# Side-chain changes in an antibody designed against Lsr2

The starting design is an antibody Fv modelled against an Lsr2 family protein from Brevibacterium, where it sits mainly along a helical stretch of the surface. Every structure and outcome here is computed, with nothing measured at the bench.

Target sequence: MARALIESIADDLDGTPITSDDEGRSLRFTLDRVTYEIDLTHDHIDELATALQPFIAVARKRRVASSRQPRSHRDKEQLDAIRRWAREAGYEVSDHGRIPQAVEDAYSKAH

Starting design: VH: EVTLKESGPALVKPTQTLTLTCTFSGFSLSTFLLGVGWIRQPPGKALEWLANIFYSNSKYYNPSLKNRLTISKDTSKNQVVLTMTNMDPVDTATYYCARIYLTSIDVWGQGTMVTVSS VL: DIQMTQSPSSLSASVGDRVTITCLASEDIYLNLAWYQQKPGKAPKLLIYAAIVLASGVPSRFSGSGSGTDYTLTISSLQPEDFATYYCQQDRSRVWTFGGGTKVEIK

Predicted complex (target, then binder):
């Protein structure tokens, strides 16, 4: 019989178990072009937020998705490459418009 | 528009437990990095922080009062409740609730005066 | 706990004066400081957060400065509506502390 593997997460700084959203969660943050993922208790999330606040306070917030020109540097060539790969991998992808998040995630994982 | 309003008894006898409710509108306490805090001010005196509760249910208390304070939230009712045990005349103050965004208070309630006397 | 020492406790000034109020933290707070204005009988109002950033709707005559343990609120040209009590507050730690307040009075 197969055993189900249940991944537990733990705080990456101190190993404290995180068994529910009440205890903590995974976060992403980006410094320049590198995106990091970290699992933290809410106490450590609060510490991270405190450390970042002075920089956030003076920074210009950038939208993740923008409908205005100029657009992010995800140019048409990159989008076409993602669409082509996705169709070859068996995903349903339109010729235009937004690429589904599941497709973007799969593309990033393979490349 | 974000608003917060404090409610509870105006008069409390010594040794009784004070229960204050903050009812807010214009935001949800389920939103990332939002919180609600309680601050008091005795007449003619400085502001004193009491407790904070965040979207995550993380709770932080003034260490000098932590044995007497309990903070809780009901996100579905847009309410935060502060309980303070063993009230004394020195606890006479205006009690404020306030919204916390990131790490700063950005909106205050109007305050409610609580008098502790026999 | 991080202690906040605010000075002066009170001052008298005239309309048009430049006013400075200082807060000294017992340890580095890395710009995690807010300033509040409170008029008699009213709730406090946020003026400045992150030591230097004006809150929405706050006049440009208010400014914050400082680093490390030493922080300053400046009112470049005092107006009649600025007579109030001012508080600093550190939000570096999860245990918040306020300064003792500075009452700005009309001379």
């Amino acid at each position: 019989m197969a055993r189900a593997l249940i991944e537990s997460i733990a705080d990456d700084l101190d190993g404290t178990p995180i068994t529910s959203d009440d205890e903590g969660r995974s976060l992403r943050f980006t410094l320049d072009r590198v995106t990091y993922e970290i699992d933290l208790t809410h106490d450590h999330i609060d510490e991270l937020a405190t450390a970042l606040q002075p920089f956030i306070a003076v920074a210009r917030k950038r939208r993740v998705a923008s409908s205005r020109q100029p657009r992010s540097h995800r140019d048409k060539e990159q989008l076409d490459a993602i669409r082509r790969w996705a169709r070859e991998a068996g995903y349903e992808v339109s010729d235009h418009g937004r690429i589904p998040q599941a497709v973007e995630d799969a593309y990033s994982k393979a490349h | 528009e974000v608003t917060l309003k404090e409610s509870g008894p105006a008069l409390v006898k010594p040794t009784q437990t004070l229960t204050l409710t903050c009812t807010f509108s214009g935001f949800s306490l389920s939103t990332f990095l939002l919180g609600v805090g309680w601050i008091r001010q005795p007449p003619g005196k400085a502001l004193e922080w009491l407790a904070n509760i965040f979207y995550s249910n993380s709770k932080y208390y003034n260490p000098s009062l932590k044995n007497r304070l309990t903070i809780s939230k009901d996100t579905s009712k847009n309410q935060v409740v502060l309980t303070m045990t063993n009230m004394d005349p020195v606890d006479t103050a205006t009690y404020y609730c306030a919204r916390i965004y990131l790490t700063s208070i950005d909106v205050w309630g109007q305050g409610t005066m609580v008098t502790v006397s026999s | 706990d991080i202690q906040m020492t605010q000075s002066p406790s009170s001052l008298s000034a005239s309309v048009g004066d430049r006013v400075t109020i200082t807060c000294l933290a017992s340890e580095d707070i890395y710009l995690n400081l807010a300033w509040y204005q409170q008029k008699p009988g009213k709730a406090p109002k946020l003026l400045i957060y992150a030591a230097i950033v004006l809150a929405s709707g706050v006049p440009s005559r208010f400014s914050g400065s400082g680093s490390g343990t030493d922080y300053t609120l400046t009112i470049s040209s005092l107006q009649p509506e600025d007579f109030a009590t001012y508080y600093c507050q550190q939000d570096r730690s999860r245990v918040w502390t306020f300064g003792g307040g500075t009452k700005v009075e009309i001379k």

Binder residues are marked HC for the heavy chain or LC for the light chain, and unmarked residues belong to the target. Numbering runs sequentially along each chain and follows no antibody scheme.

At the polar end of the site, HC Y55 and HC S56 rest against H42, HC Y60 hydrogen-bonds to D43 and D46, and LC R94 forms salt bridges with D43 and E47. Nearby, HC F32 lies across R25, L27 and I45. In the middle, HC T103 touches T50 and joins HC S104 in hydrogen-bonding to Q53. The light chain covers the nonpolar far end, at P54, A57 and V58.

## Step 1: HC S56H + HC Y60K

With HC S56H + HC Y60K, both in CDR-H2, the prediction is essentially unchanged. The histidine keeps the serine's contact with H42 and adds a hydrogen bond to the D21 backbone. The lysine trades the tyrosine's hydrogen bonds to D43 and D46 for a salt bridge with D43. The starting design stays.

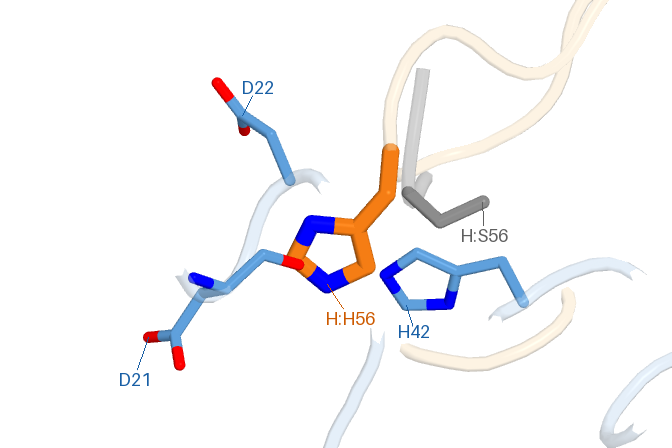
HC S56H near target D21, D22 and H42, with the old side chain in gray, the new one in orange and target residues in blue. Only one of the repeated predictions is pictured each time, with dashes for its possible hydrogen bonds; a bond that most other predictions lack is treated as absent in the text.

## Step 2: HC S58N

HC S58N, also in CDR-H2, makes the modelled interaction stronger. Serine only grazes H42 and D46, whereas asparagine lies against H42 and hydrogen-bonds to its backbone, as well as to D43 and D46. The longer amide probably brings hydrogen-bond donors within reach of this acidic patch. This becomes the best design so far.

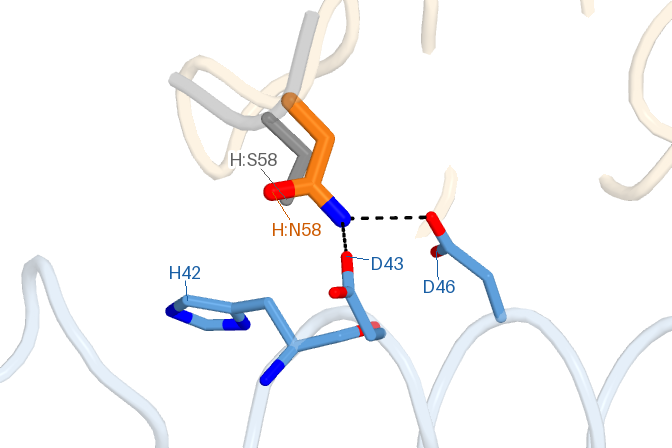
HC S58N with target H42, D43 and D46.

## Step 3: LC A50Y

LC A50Y, in CDR-L2, comes out far behind in the prediction. Alanine sits just within reach of Q53, P54 and A57, and with tyrosine the binder cannot be placed reliably. There may be too little room for a ring so close to the helix. Alanine stays.

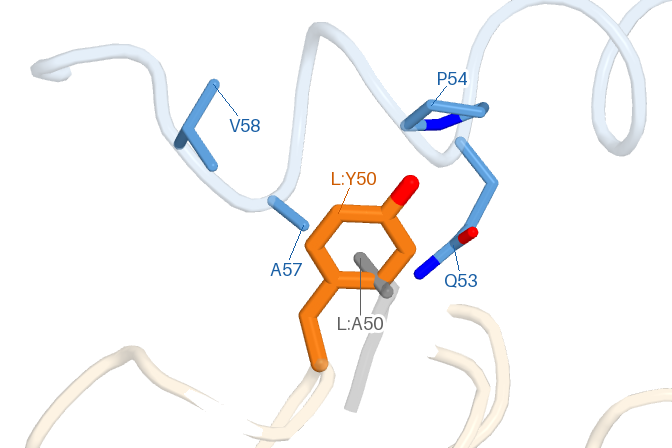
LC A50Y beside target Q53, P54, A57 and V58.

## Step 4: HC F32M

The modelled interaction gets weaker with HC F32M in CDR-H1. Phenylalanine spans R25 and L27 on a strand and I45 on the helix, while the methionine variant has no trustworthy pose. A flexible chain may be a poor substitute for a broad, rigid ring, so phenylalanine remains.

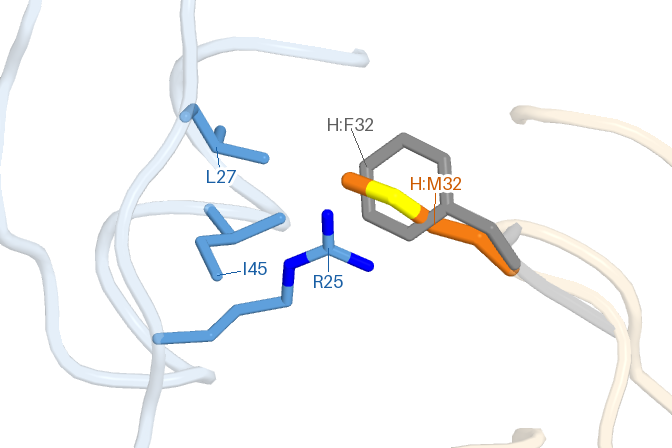
HC F32M, with the variant laid onto the earlier design's pose, near target R25, L27 and I45.

## Step 5: HC S56L + HC N58Y

Together, HC S56L + HC N58Y leave the modelled interaction much weaker. Both original residues touch H42, and the asparagine also bonds to D43 and D46. The new arrangement is too uncertain to read. Crowding or lost hydrogen bonds could be responsible, but neither substitution can be singled out, and both are dropped.

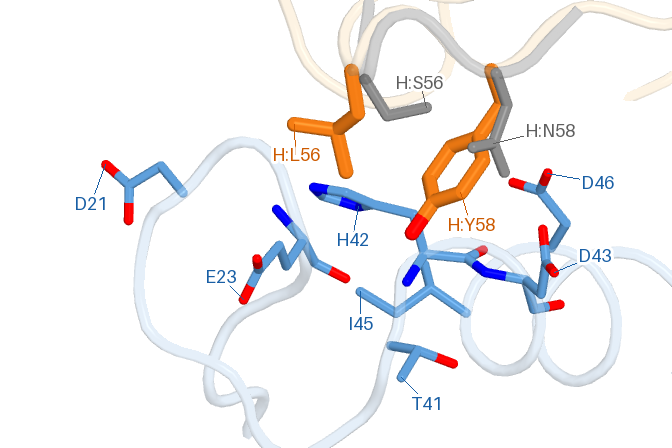
HC S56L + HC N58Y, laid onto the earlier design's pose, among target residues including D21, H42, D43 and D46.

## Step 6: LC V53I

LC V53I adds one carbon in CDR-L2 and falls behind in the prediction. Isoleucine keeps valine's contact with A57 and also reaches V58. However, LC I52 loses its own contact with V58, and HC S104 loses its hydrogen bond to Q53. The extra bulk may shift the surrounding fit, and valine is kept.

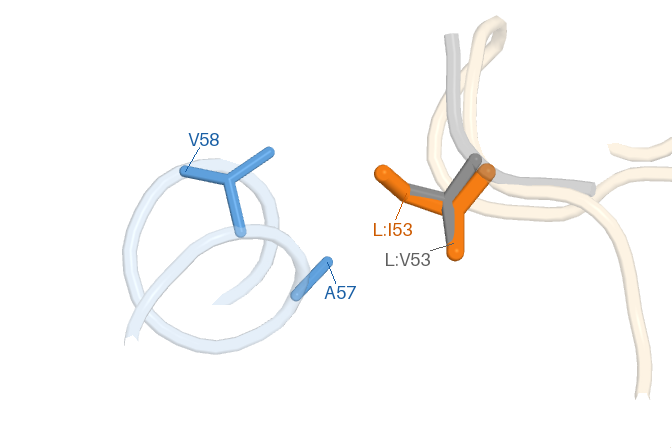
LC V53I next to target A57 and V58.

## Step 7: HC F32I

HC F32I makes the modelled interaction far weaker and is set aside. The ring that covers R25, L27 and I45 is gone, and no dependable binding arrangement emerges. Isoleucine is also hydrophobic, but it is shorter and branches near the backbone, which suggests that shape matters here.

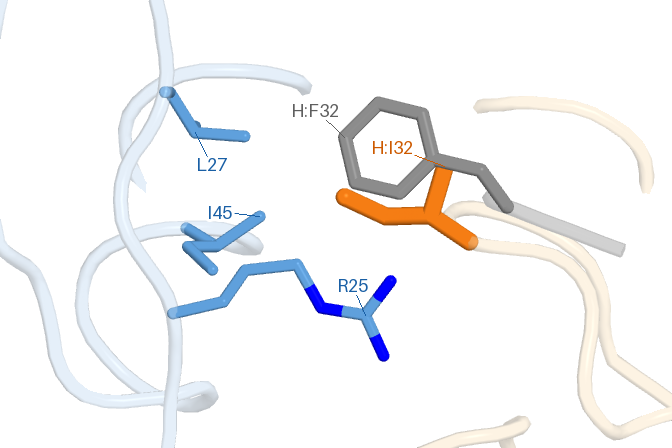
HC F32I with target R25, L27 and I45.

## Step 8: LC A50F

The prediction puts LC A50F far behind the best design so far. Alanine's glancing contact with Q53, P54 and A57 gives way to an uncertain pose. Since phenylalanine lacks tyrosine's hydroxyl and also fares badly, ring bulk is the likelier problem. Alanine again stays.

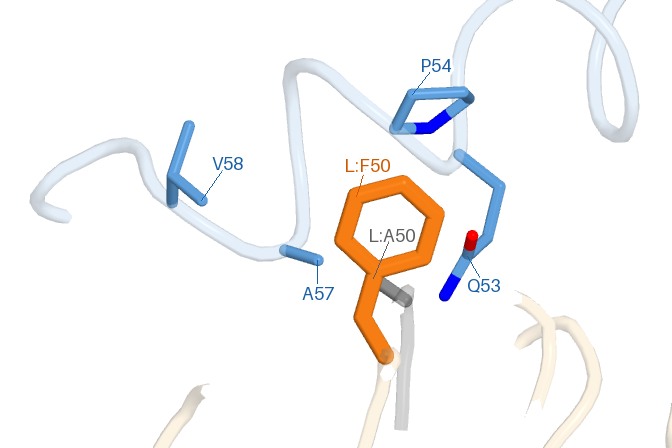
LC A50F near target Q53, P54, A57 and V58.

## Step 9: HC N58D

With HC N58D, the modelled interaction gets much weaker. Asparagine bonds to the H42 backbone, D43 and D46, while the aspartate variant finds no convincing placement. The two side chains are nearly the same shape, so the likely cause is replacing a donor with a negative charge beside acidic residues. Asparagine is retained.

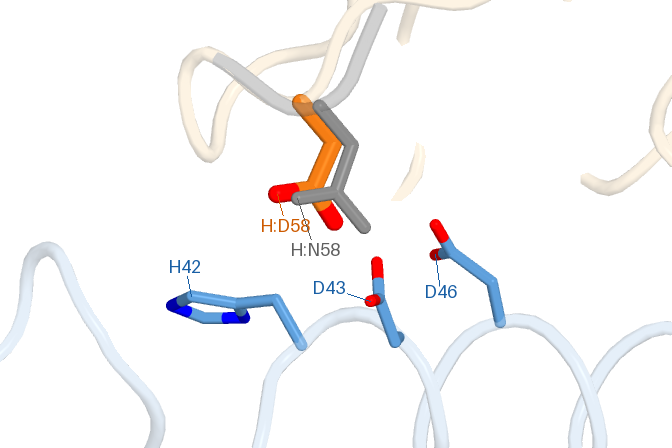
HC N58D beside target H42, D43 and D46.

## Step 10: HC S56R

HC S56R comes out behind in the prediction and is not kept. Serine rests on H42, but the arginine variant is too poorly defined to assign contacts. A positive charge might seem suited to nearby D21 and D22, and the structure offers no clear reason why it does not help.

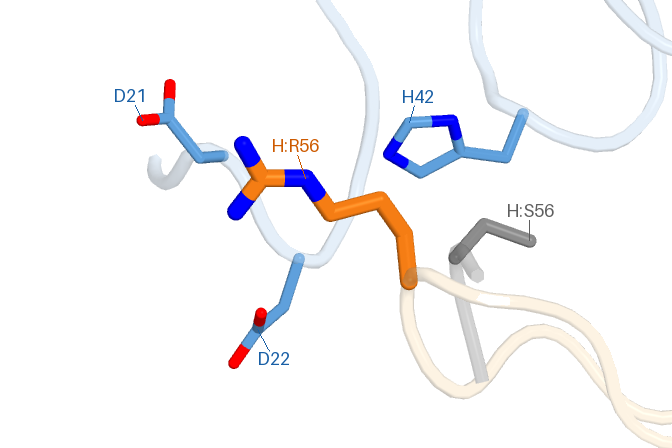
HC S56R with target D21, D22 and H42.

## Step 11: HC Y60F

Removing a hydroxyl through HC Y60F weakens the modelled interaction. In the best design so far, the tyrosine hydrogen-bonds to D46. Phenylalanine cannot make that bond, which plausibly explains the loss, although its pose is unreliable. Tyrosine stays.

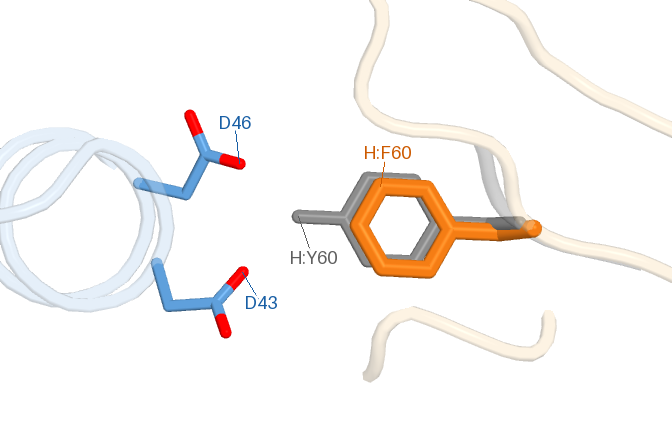
HC Y60F near target D43 and D46.

## Step 12: LC R94V

LC R94V, in CDR-L3, comes out about level in the prediction. Arginine at this stage hydrogen-bonds to the D43 backbone and forms a salt bridge with E47, while valine makes no lasting contact. Those polar interactions may bring little net benefit, perhaps because water competes for them. The design keeps arginine.

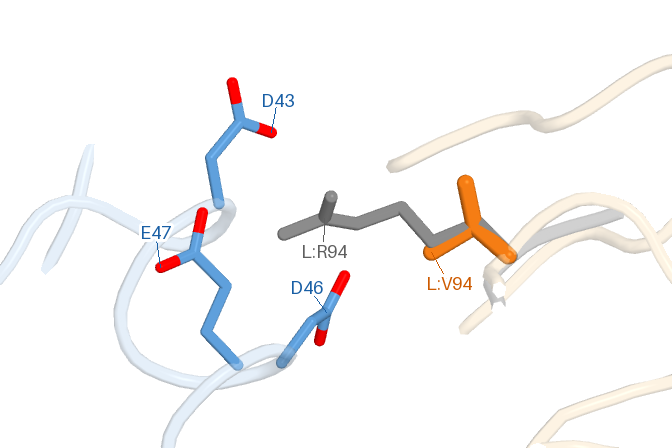
LC R94V with target D43, D46 and E47.

## Step 13: HC L34M + LC R94K

The modelled interaction gets stronger with HC L34M + LC R94K, and both are carried forward. Lysine preserves the salt bridge with E47 but gives up the bond to the D43 backbone. At HC position 34, in CDR-H1, neither leucine nor methionine steadily touches the target.

Elsewhere, HC L33 now meets A49, LC N32 hydrogen-bonds to the T50 backbone, and LC A50 settles against P54. This suggests a subtle reseating of the binder, which cannot be credited to either substitution alone.

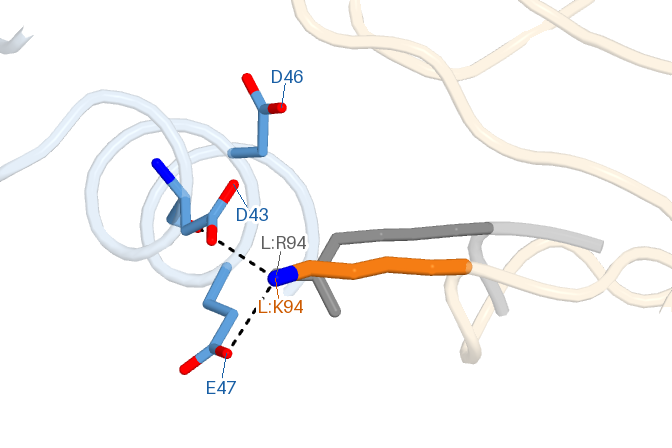
LC R94K beside target D43, D46 and E47.

## Step 14: HC T103M

HC T103M, in CDR-H3, comes out ahead in the prediction and joins the best design so far. Threonine by now touches A49 and T50, and methionine extends that contact to D46. Its long, flexible side chain seems to cover enough of the helix to outweigh the loss of the hydrogen bond between HC S104 and Q53.

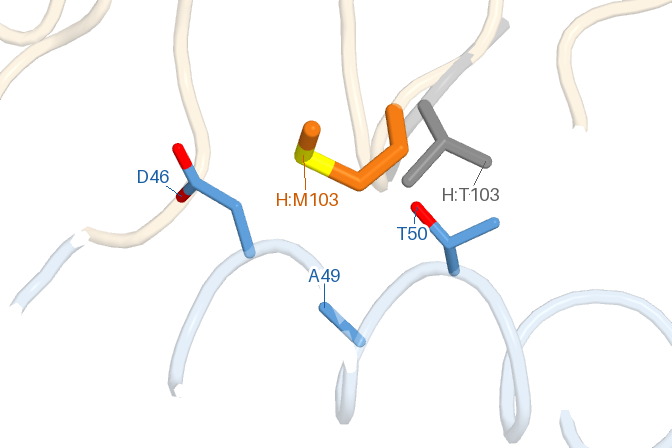
HC T103M, with the old binder laid onto the new pose, near target D46, A49 and T50.

## Step 15: HC F54H + HC M103G

Combining HC F54H + HC M103G makes the modelled interaction weaker. In CDR-H2, histidine hydrogen-bonds to D46, which phenylalanine only brushes, and HC S104 regains its bond to Q53. Glycine, however, gives up methionine's packing against D46, A49 and T50 and may loosen the loop. Neither substitution is kept.

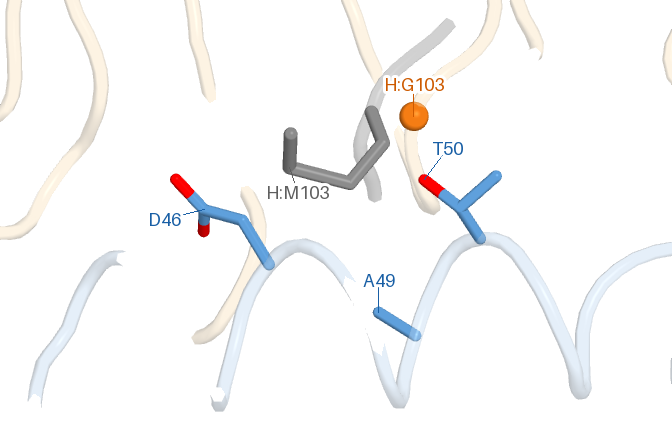
HC M103G with target D46, A49 and T50.

## Step 16: HC F32L + LC L54I

HC F32L + LC L54I lands behind in the prediction and is dropped. Phenylalanine lies on L27 and I45, whereas leucine merely skims R25. LC position 54, in CDR-L2, has no consistent target contact before or after. Losing the ring is the more plausible cause, given steps 4 and 7, though the pair is not separated.

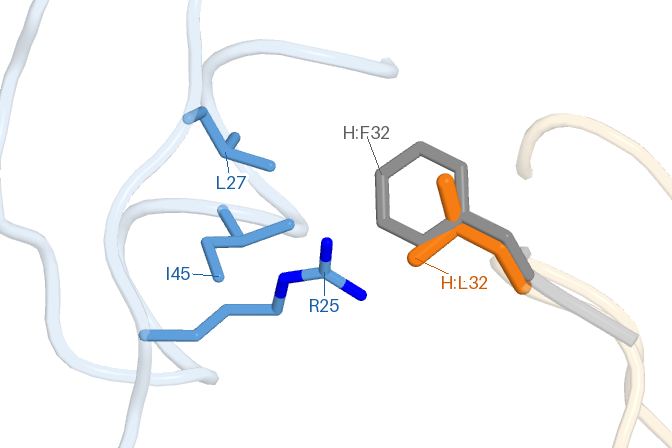
HC F32L near target R25, L27 and I45.

## Step 17: HC S56T

The modelled interaction weakens with HC S56T. Threonine touches H42 as serine does, and HC Y60 gains a hydrogen bond to D43, but HC F32 loses contact with I45. The added methyl group may nudge the heavy chain away from that hydrophobic contact. Serine remains.

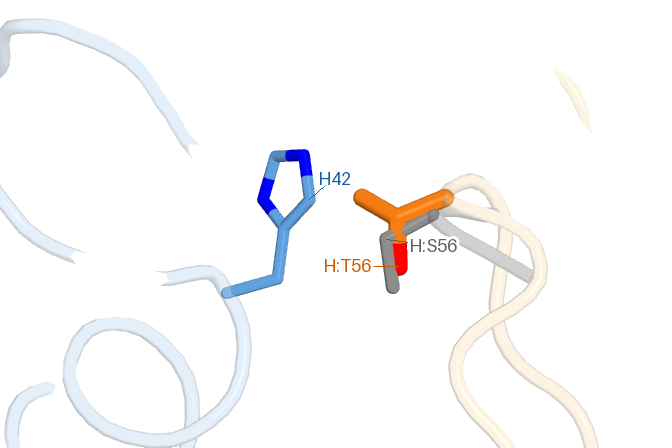
HC S56T beside target H42.

## Step 18: HC F54H

On its own, HC F54H makes little difference to the prediction and is not adopted. Phenylalanine grazes D46, and histidine this time holds no steady contact. That points to HC M103G as the likely source of the loss in step 15.

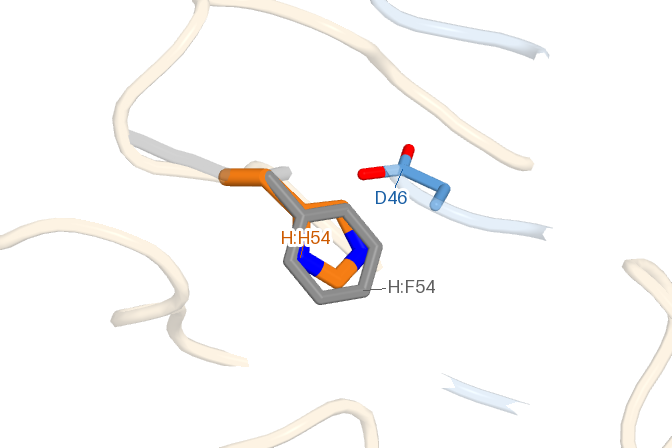
HC F54H next to target D46.

## The resulting design

The best design overall is the one from step 14, carrying HC L34M + HC S58N + HC T103M + LC R94K. It comes out far ahead of the start in the prediction, and its interface is modelled with confidence.

Final design: VH: EVTLKESGPALVKPTQTLTLTCTFSGFSLSTFLMGVGWIRQPPGKALEWLANIFYSNNKYYNPSLKNRLTISKDTSKNQVVLTMTNMDPVDTATYYCARIYLMSIDVWGQGTMVTVSS VL: DIQMTQSPSSLSASVGDRVTITCLASEDIYLNLAWYQQKPGKAPKLLIYAAIVLASGVPSRFSGSGSGTDYTLTISSLQPEDFATYYCQQDRSKVWTFGGGTKVEIK

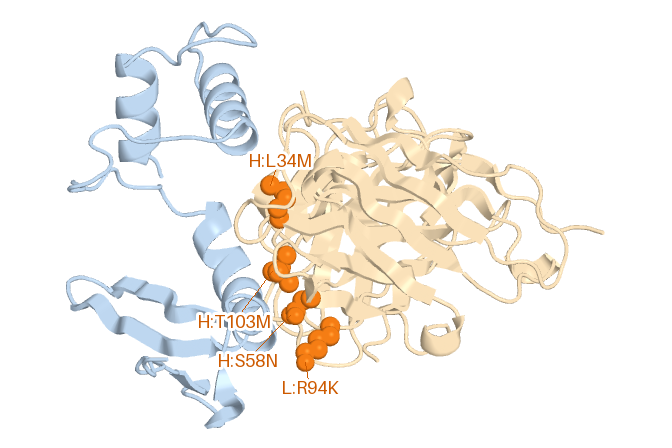
The whole final complex, with the target in pale blue, the binder in pale orange and side chains that differ from the start as orange spheres.

## What this target wants from a binder

Around H42, D43 and D46, the predictions favor hydrogen-bond donors: asparagine at HC 58 and tyrosine at HC 60, with serine beside them at HC 56. Lysine at LC 94 pairs with E47 and is favored together with methionine at HC 34, although the valine result suggests that a salt bridge there is dispensable.

For packing, they favor phenylalanine at HC 32 over L27 and I45, and a long nonpolar methionine at HC 103 along D46, A49 and T50. At the far end, a small alanine suits LC 50, while LC L31, LC Y49, LC I52 and LC V53 cover P54, A57 and V58.

The predictions argue against aromatic rings at LC 50, a negative charge at HC 58, aliphatic replacements for HC F32 and, probably, glycine at HC 103. Arginine or threonine at HC 56, phenylalanine at HC 60 and isoleucine at LC 53 also fall behind. Several variants gain a contact and still lose ground in the prediction, so each substitution is best judged by what happens across the whole interface.